Designing a minibinder against a bacterial GAF domain-containing protein

The target is a bacterial GAF domain-containing protein, with this sequence: MNYQQRLDYLVNAIQKLSMVRDFETLAALVRHAARELTGADGATFVLRDGDQCHYRDEDAIGPLWKGQRFPMSACISGWVMLHREPVAIEDIYADARIPQDAYRSTFVRSLVMVPIRTLDPIGAIGNYWAGRHRSSPEEIYLLRALADSTSVAIENVRMFEDLEPRVLGDGTRVA

The starting minibinder has this sequence: MRREFSPEFLRALEDFAREHGIDPDALRAQAERLARENRNFENFSSDPEVNVFIVAAFSGLLSSAELRAALEELRRSR

Co-folded model of the target and the binder:
């Protein structure tokens, strides 16, 4: 996609996020949008869970860390959330922040990680390439706009799941 | 009781509404609705213009084309 097409895609993704009421749909939209905006070979949707990063979901050409949890001090998504800034790494094997053992079995050579909610991060969106990838300022901007909008959608979904436990008709609740 | 927004956010909201031909009261009402649903609302970004853009995008007050123009303008001002 050219830049104008990426802007159009991003705006449409943000508008869809505004209507999302369940977490599975939210996570799917976010990881798909991240790959479309960047051309990445993979994307991860990471949520903060106490002092850990939960790699909640992924869409990638090969397995990453879906379902796994790492201490925030031991993963790049944790670094991004603790430092409240994006990371763009053209060669992960040349960056000391990368736990190389966790990456050795994957396709990943380069990545961009952005925090979800800059001032009080609640997660991160990971973007991964099999080759070296040099991120442009425009790419980082689009990802940050997606991530900030995702933070609003996460809070909306949490509100709906907490306040509307599927109590219709018969009073049955879903946890 | 109405949510108290920072002066910086309110200025950005008024500027955005004027620039895009939106009723500033309508945009503020959407900000108040969103703040009721998201108690950490102003923590989305340290930049109040980004926060106002998110309000506009979640509001339904702008078309996709209008939001694209606003997003590109926001990017250029950075």
């Amino acid at each position: 996609m050219n830049y104008q097409q990426r802007l159009d895609y991003l705006v449409n993704a943000i508008q869809k996020l505004s209507m999302v009421r369940d977490f599975e749909t939210l996570a799917a939209l976010v990881r798909h949008a991240a790959r479309e905006l960047t051309g990445a070979d993979g994307a991860t949707f990471v949520l903060r869970d106490g002092d850990q990063c939960h790699y909640r979901d992924e869409d990638a050409i090969g397995p990453l860390w879906k379902g796994q949890r790492f201490p925030m001090s031991a993963c790049i998504s944790g670094w991004v959330m603790l430092h409240r800034e994006p990371v763009a790494i053209e060669d992960i094997y040349a960056d000391a922040r990368i736990p190389q053992d966790a990456y050795r079995s994957t396709f990943v050579r380069s990545l961009v990680m952005v925090p979800i909610r800059t001032l009080d991060p609640i997660g991160a969106i990971g973007n991964y390439w099999a080759g070296r990838h040099r991120s442009s300022p425009e790419e980082i901007y689009l990802l940050r706009a997606l991530a900030d909008s995702t933070s609003v959608a996460i809070e909306n979904v949490r509100m709906f799941e907490d306040l509307e436990p599927r109590v219709l008709g018969d009073g049955t609740r879903v946890a | 009781m109405r949510r108290e927004f920072s002066p910086e956010f309110l200025r950005a909201l008024e500027d955005f509404a004027r620039e895009h031909g939106i009723d500033p009261d309508a945009l503020r009402a959407q900000a108040e609705r969103l703040a009721r649903e998201n108690r950490n609302f102003e923590n989305f970004s340290s930049d109040p213009e980004v926060n106002v853009f998110i309000v506009a995008a979640f509001s339904g007050l702008l078309s996709s084309a209008e939001l694209r123009a606003a997003l590109e303008e926001l990017r250029r001002s950075r």

Every structure and every effect on binding described here is a computer prediction, not a measurement.

The first variant, Glu42Asp, is predicted to be tolerated, with no real change. Position 42, in the binder's third helix, only grazes target Leu119 with either side chain. Shortening an acid at the edge of the interface probably matters little, and the starting sequence remains the working design.

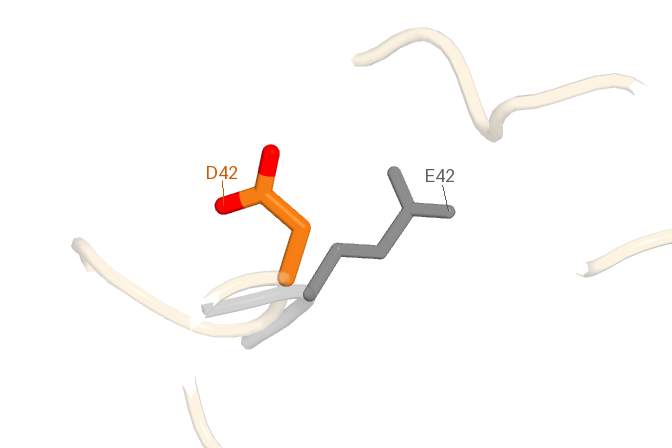
Glu42Asp, with no target residue near enough to draw; close-ups show old side chains in gray, new ones in orange and target residues in blue. In every panel, a dashed line is a polar contact in that particular model; only those that persist from model to model count as bonds in the text.

Asn40Tyr, in the same helix, is expected to bind about as well as the working design. The asparagine rests against target Arg117, and the larger tyrosine keeps that contact while also reaching Glu155. Extra contact with these charged residues brings no evident gain, so Asn40 stays.

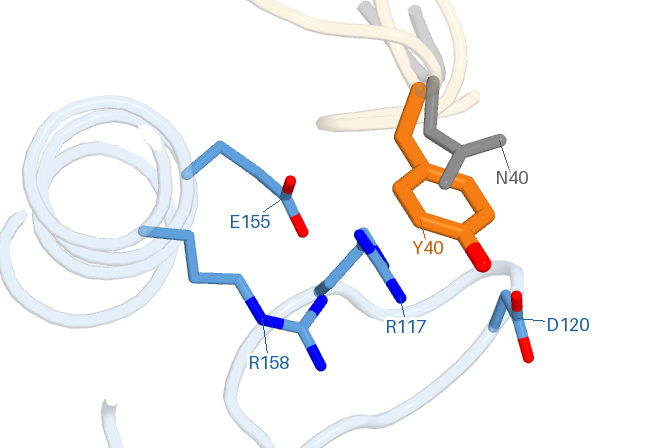
Asn40Tyr with target Arg117, Asp120, Glu155 and Arg158.

Leu34Tyr/Leu71Trp/Arg75Met is predicted to be damaging. Before the change, binder Leu34 brushes target Val152 and Asn156, Leu71 packs against Leu7, Leu10 and Tyr141, and Arg75 hydrogen bonds to Tyr3. The variant cannot be placed reliably on the target, so its contacts are unknown. Tryptophan may be too bulky for the site of Leu71, but any of the three mutations could be responsible, and none is kept.

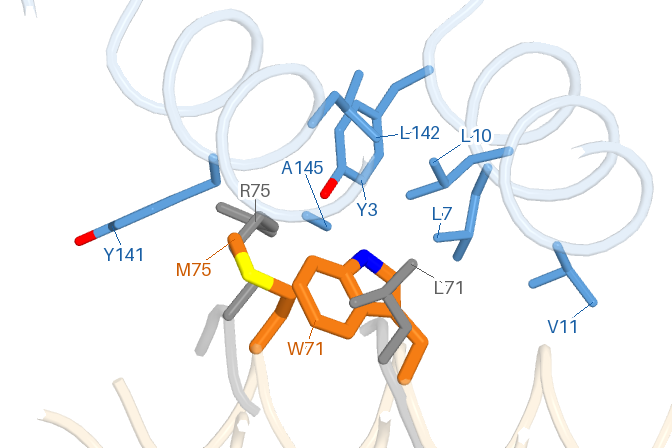
Leu71Trp and Arg75Met with target Tyr3, Leu7, Leu10, Val11, Tyr141, Leu142 and Ala145.

With Val50Leu, the design is expected to be a much stronger binder. The valine, in the binder's fourth helix, only skims target Asp148, whereas leucine packs against Ala145. Its extra reach probably lets it cover the nonpolar surface around that small residue. Elsewhere, binder Ile54 gains contact with target Ser149 and binder Glu72 hydrogen bonds to Gln4, though Leu71 stops packing on Tyr141. This variant becomes the working design.

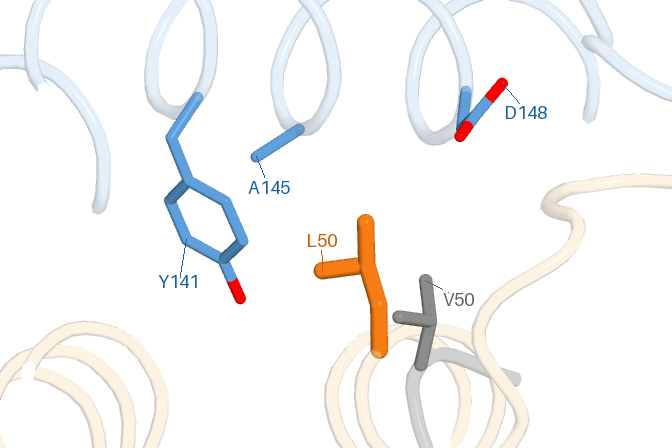
Val50Leu with target Tyr141, Ala145 and Asp148.

Arg75Ile, in the binder's fifth helix, is predicted to be advantageous. Arginine hydrogen bonds to target Tyr3 and lies against Tyr141. Isoleucine gives up that bond and packs against Glu138, Tyr141 and Leu142, which suggests that a compact hydrophobic group suits this patch better than a long, charged one. Binder Asp47 and Leu50 also gain contacts with Tyr141. The mutation is carried forward.

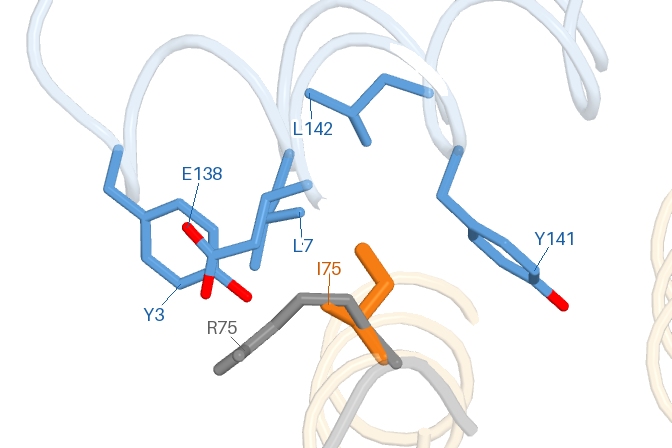
Arg75Ile with target Tyr3, Leu7, Glu138, Tyr141 and Leu142.

Leu67Phe is expected to give a much weaker binder. Leu67, also in the fifth helix, sits against target Val11 and Gln15. Phenylalanine keeps both and reaches Ile14, but binder Phe58 loses its own contact with Ile14. The new ring may be crowding a neighbor that already fills the space well, so the working design keeps leucine.

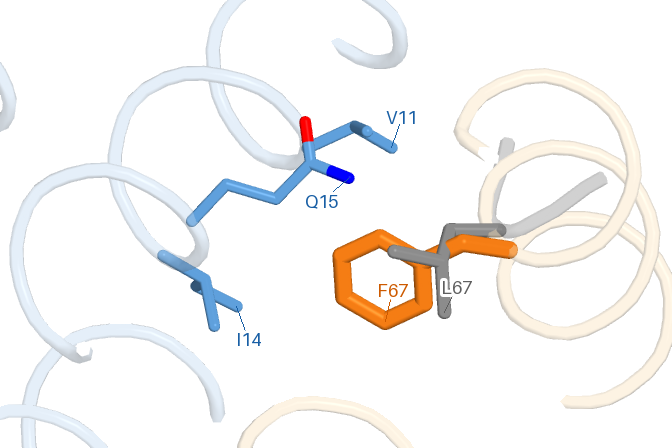
Leu67Phe with target Val11, Ile14 and Gln15.

For Leu50Ile/Ala57Ser/Arg68Ala, the predicted effect is severely damaging. Isoleucine at 50 meets the same target residues as leucine (Tyr141, Arg144 and Ala145), and position 57 stays marginal as serine. The clearest loss is at 68, where alanine cannot replace arginine's salt bridge to target Asp8, hydrogen bond to Gln4 or packing on Leu7. That is a plausible cause, although the mutations are not tested separately. All three are dropped.

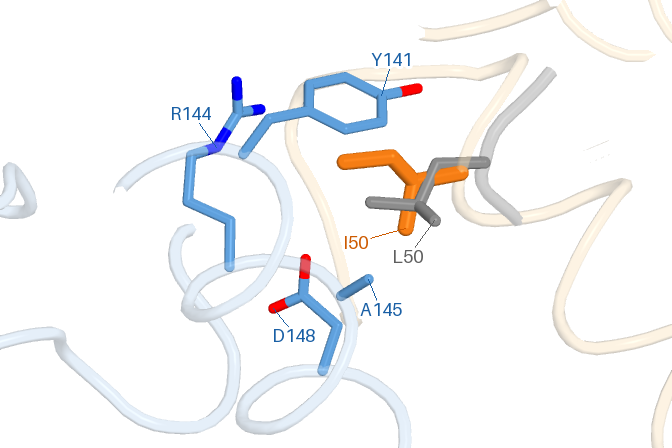
Leu50Ile with target Tyr141, Arg144, Ala145 and Asp148.

Phe53Ala is predicted to be damaging. In the binder's fourth helix, the phenylalanine only lightly touches target Val11 and Ile14, and alanine makes no lasting contact. Nearby contacts shift as well, with binder Leu67 moving from Gln15 to Ile14 and Arg68 no longer packing on Asp8. The ring may therefore help by bracing other interface side chains, and it is retained.

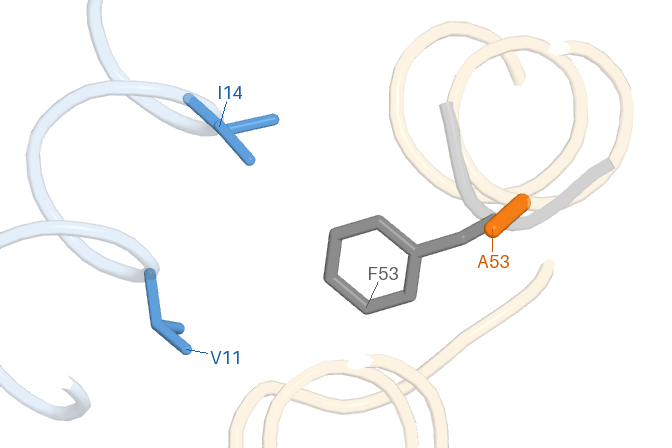
Phe53Ala with target Val11 and Ile14.

The variant Glu37Asn/Phe44Met/Ser45Arg is expected to be a stronger binder. In a binder loop, Glu37 lies against target Met159, while its replacement, asparagine, hydrogen bonds to Glu155. Removing a negative charge near that acid may help. In the third helix, Phe44 packs on target Arg117 and forms backbone hydrogen bonds with Thr118 and Leu119, but methionine has no stable contact. Arg45 only brushes Leu119, giving up the serine's hydrogen bonds to Arg144 and Asp148.

Binder Leu34 now packs on target Val152, and binder Arg39 on Arg117, despite their like charges. With so much lost as well as gained, the contacts do not fully explain the result, and no single mutation can take the credit. All three enter the working design.

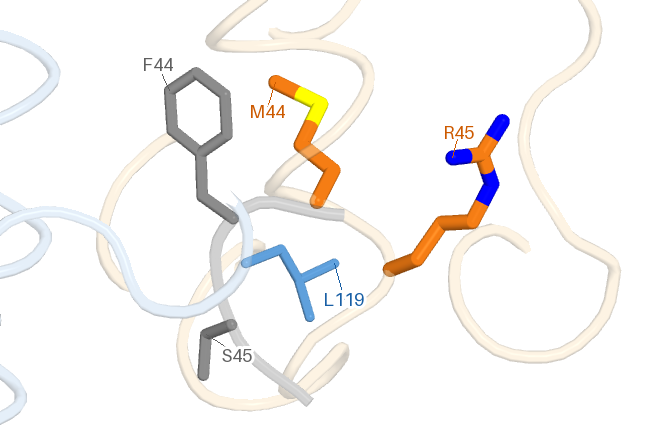
Phe44Met and Ser45Arg with target Leu119, the old binder overlaid on the new pose.

Asn43Leu/Leu74Ala/Arg78Ser is expected to be a weaker binder. Asn43, in the third helix, hydrogen bonds to the backbone of target Thr118 and Leu119. Leucine packs on Arg117 and Asp148, but its side chain cannot make such bonds. Near the binder's C-terminus, Ala74 loses most of leucine's contact with target Tyr141, while Ser78 still touches that ring and removes a positive charge near Arg144. The lost bonds and packing may outweigh that relief, and the variant is set aside.

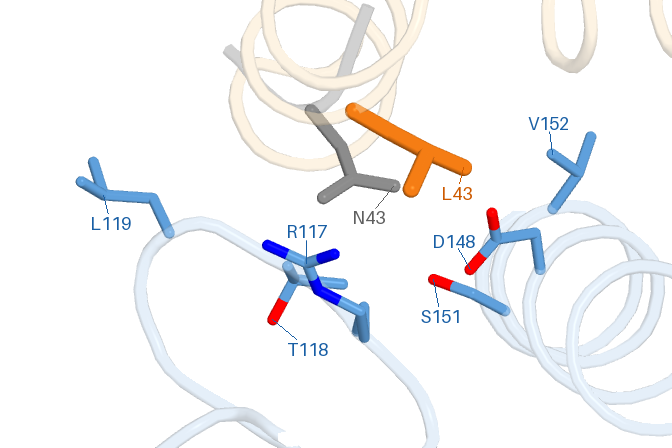
Asn43Leu with target Arg117, Thr118, Leu119, Asp148, Ser151 and Val152.

Leu50Ala/Leu67Asn/Ile75Ala is predicted to be highly damaging. In the working design, Leu50 covers target Tyr141 and Ala145, Leu67 covers Val11 and Gln15, and Ile75 covers Tyr141 and Leu142. No dependable binding pose emerges for the variant. Making all three side chains smaller or polar probably removes too much hydrophobic surface, though the share of each is unknown. The working design is unchanged.

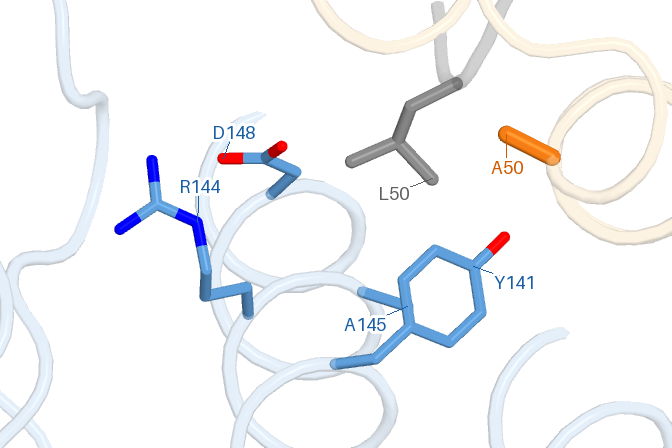
Leu50Ala with target Tyr141, Arg144, Ala145 and Asp148.

Phe58Leu is expected to weaken binding. From the binder's fourth helix, Phe58 spans two target helices, touching Ile14, Leu17 and Ser18 on one and Ser149, Val152 and Ala153 on the other. Leucine reaches only Ile14, Gln15 and Ser18. It is still hydrophobic, but apparently too small to bridge the groove, so phenylalanine stays.

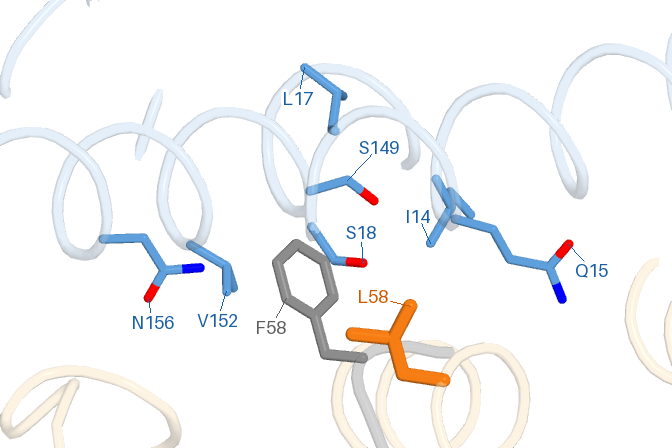
Phe58Leu with target Ile14, Gln15, Leu17, Ser18, Ser149, Val152 and Asn156.

One turn along that helix, Ile54Ala is predicted to be very damaging. Isoleucine packs against target Asp148 and Ser149, while alanine keeps only Ser149, and binder Asn37 also loses its hydrogen bond to Glu155. Although its partners are polar, isoleucine seems to supply bulk that the middle of the interface needs. The mutation is not adopted.

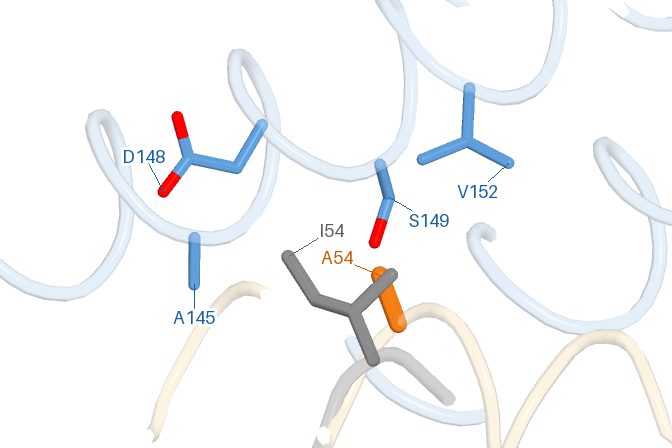
Ile54Ala with target Ala145, Asp148, Ser149 and Val152.

Ile75His is expected to make a far weaker binder. Isoleucine lies against target Tyr141 and Leu142. Histidine touches Glu138 and Tyr141 and hydrogen bonds to Tyr3, much as the original arginine does, but it loses Leu142. Both polar residues fare worse than isoleucine, suggesting that packing on Leu142 is worth more than a bond to Tyr3. Ile75 remains.

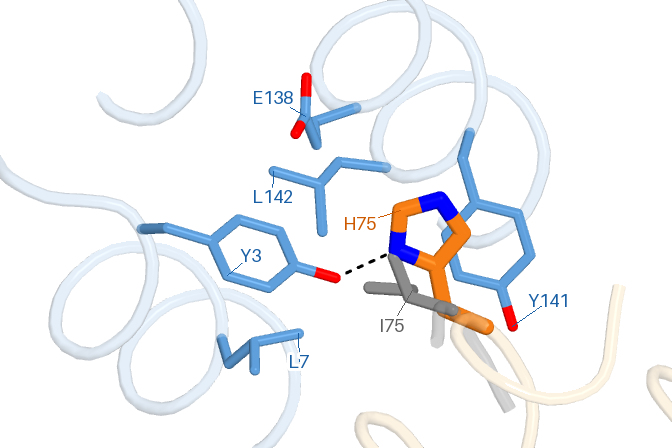
Ile75His with target Tyr3, Leu7, Glu138, Tyr141 and Leu142.

In combination, Asn43Leu/Leu50Phe/Ile75Arg is predicted to be strongly damaging. Leu43 keeps a backbone hydrogen bond with target Leu119 but loses the link to Thr118. Phe50 holds on to Ala145 while trading Tyr141 for Asp148. Arg75 bonds to Tyr3 and forms a salt bridge with Glu138, yet leaves Leu142. That fits the earlier results at 75, although the other mutations may contribute too. None is carried forward.

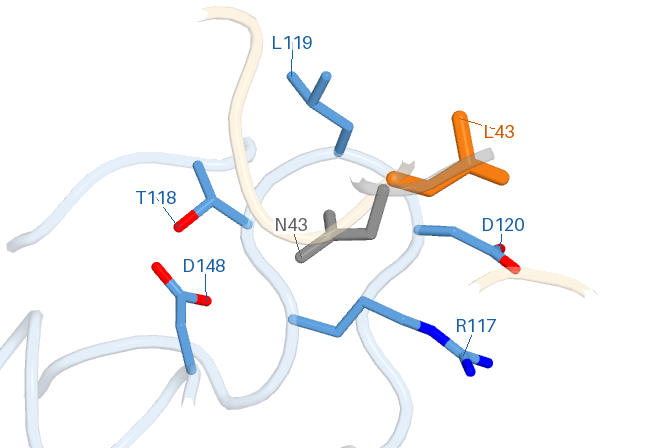
Asn43Leu with target Arg117, Thr118, Leu119, Asp120 and Asp148.

Asp47Glu, in the loop before the binder's fourth helix, is predicted to be damaging. Both acids form a salt bridge with target Arg144, so the direct contact does not explain the difference. Binder Arg39 loses its salt bridge to Glu155 and Asn37 stops packing there, hinting that the longer side chain shifts this part of the binder. Aspartate is kept.

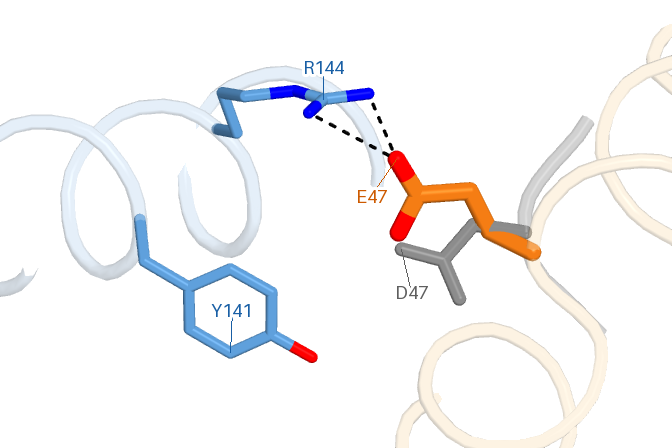
Asp47Glu with target Tyr141 and Arg144.

Ile54Lys/Phe58His/Leu62Trp is expected to be a much weaker binder. Lys54 forms a salt bridge with target Asp148 and packs on Val152 instead of Ser149. His58 hydrogen bonds to Ser149 but loses phenylalanine's contacts with Ile14, Leu17 and Ala153. Loop position 62 only grazes target Gln15 as either leucine or tryptophan. The new polar bonds probably cannot repay the cost of burying polar groups and losing hydrophobic packing, and the variant is discarded.

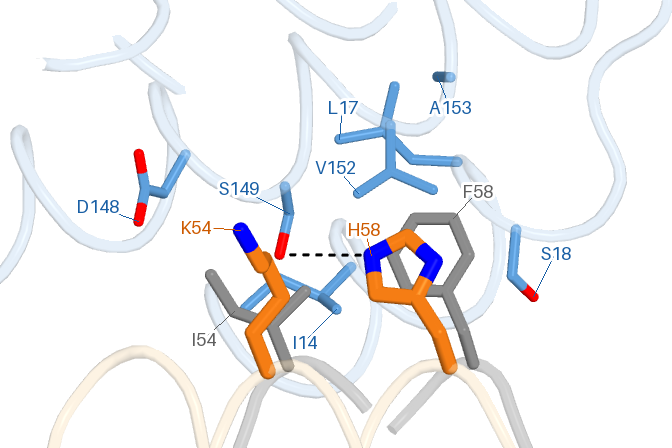
Phe58His and Ile54Lys with target Ile14, Leu17, Ser18, Asp148, Ser149, Val152 and Ala153.

The best design overall carries Glu37Asn/Phe44Met/Ser45Arg/Val50Leu/Arg75Ile. It is expected to be a much stronger binder than the starting design, and its interface is modelled with confidence.

Its sequence is: MRREFSPEFLRALEDFAREHGIDPDALRAQAERLARNNRNFENMRSDPELNVFIVAAFSGLLSSAELRAALEELIRSR

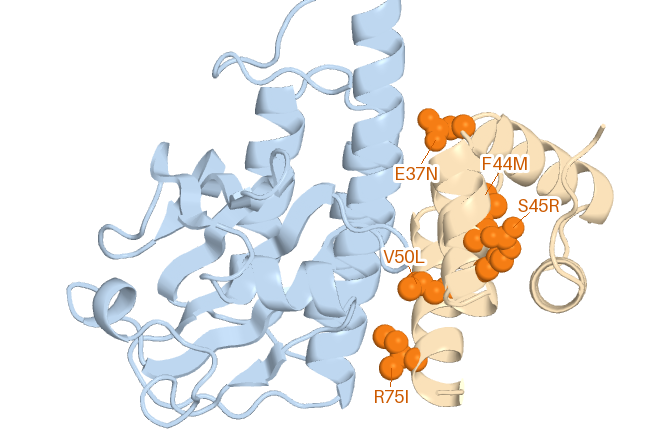
The final complex, with the target in pale blue, the binder in pale orange and the side chains that differ from the start as orange spheres.

For this target, the predictions favor well-fitted hydrophobic side chains along the binder's fourth and fifth helices. The best supported are leucine at 50 against target Tyr141 and Ala145, isoleucine at 54 against Asp148 and Ser149, phenylalanine at 58 across the groove between Ile14 and Val152, leucine at 67 against Val11 and Gln15, and isoleucine at 75 against Tyr141 and Leu142. Binder Phe53 appears to support this face. Leu71 and Leu74 extend it, though they are changed only alongside other mutations.

Around the edges, the predictions favor a short acid at binder position 47, facing target Arg144. With less direct evidence, they also favor Arg68 paired with target Asp8, Asn43 bonded to the backbone of Thr118 and Leu119, and Asn37 beside Glu155, introduced together with Met44 and Arg45. Binder positions 40 and 42 each accept the one substitution tried.

The changes to avoid, on these predictions, are shrinking binder residues 53, 54 or 58, putting an aromatic ring at 67, and trading hydrophobic packing for a hydrogen bond or salt bridge at 75, and probably at 54 and 58 too.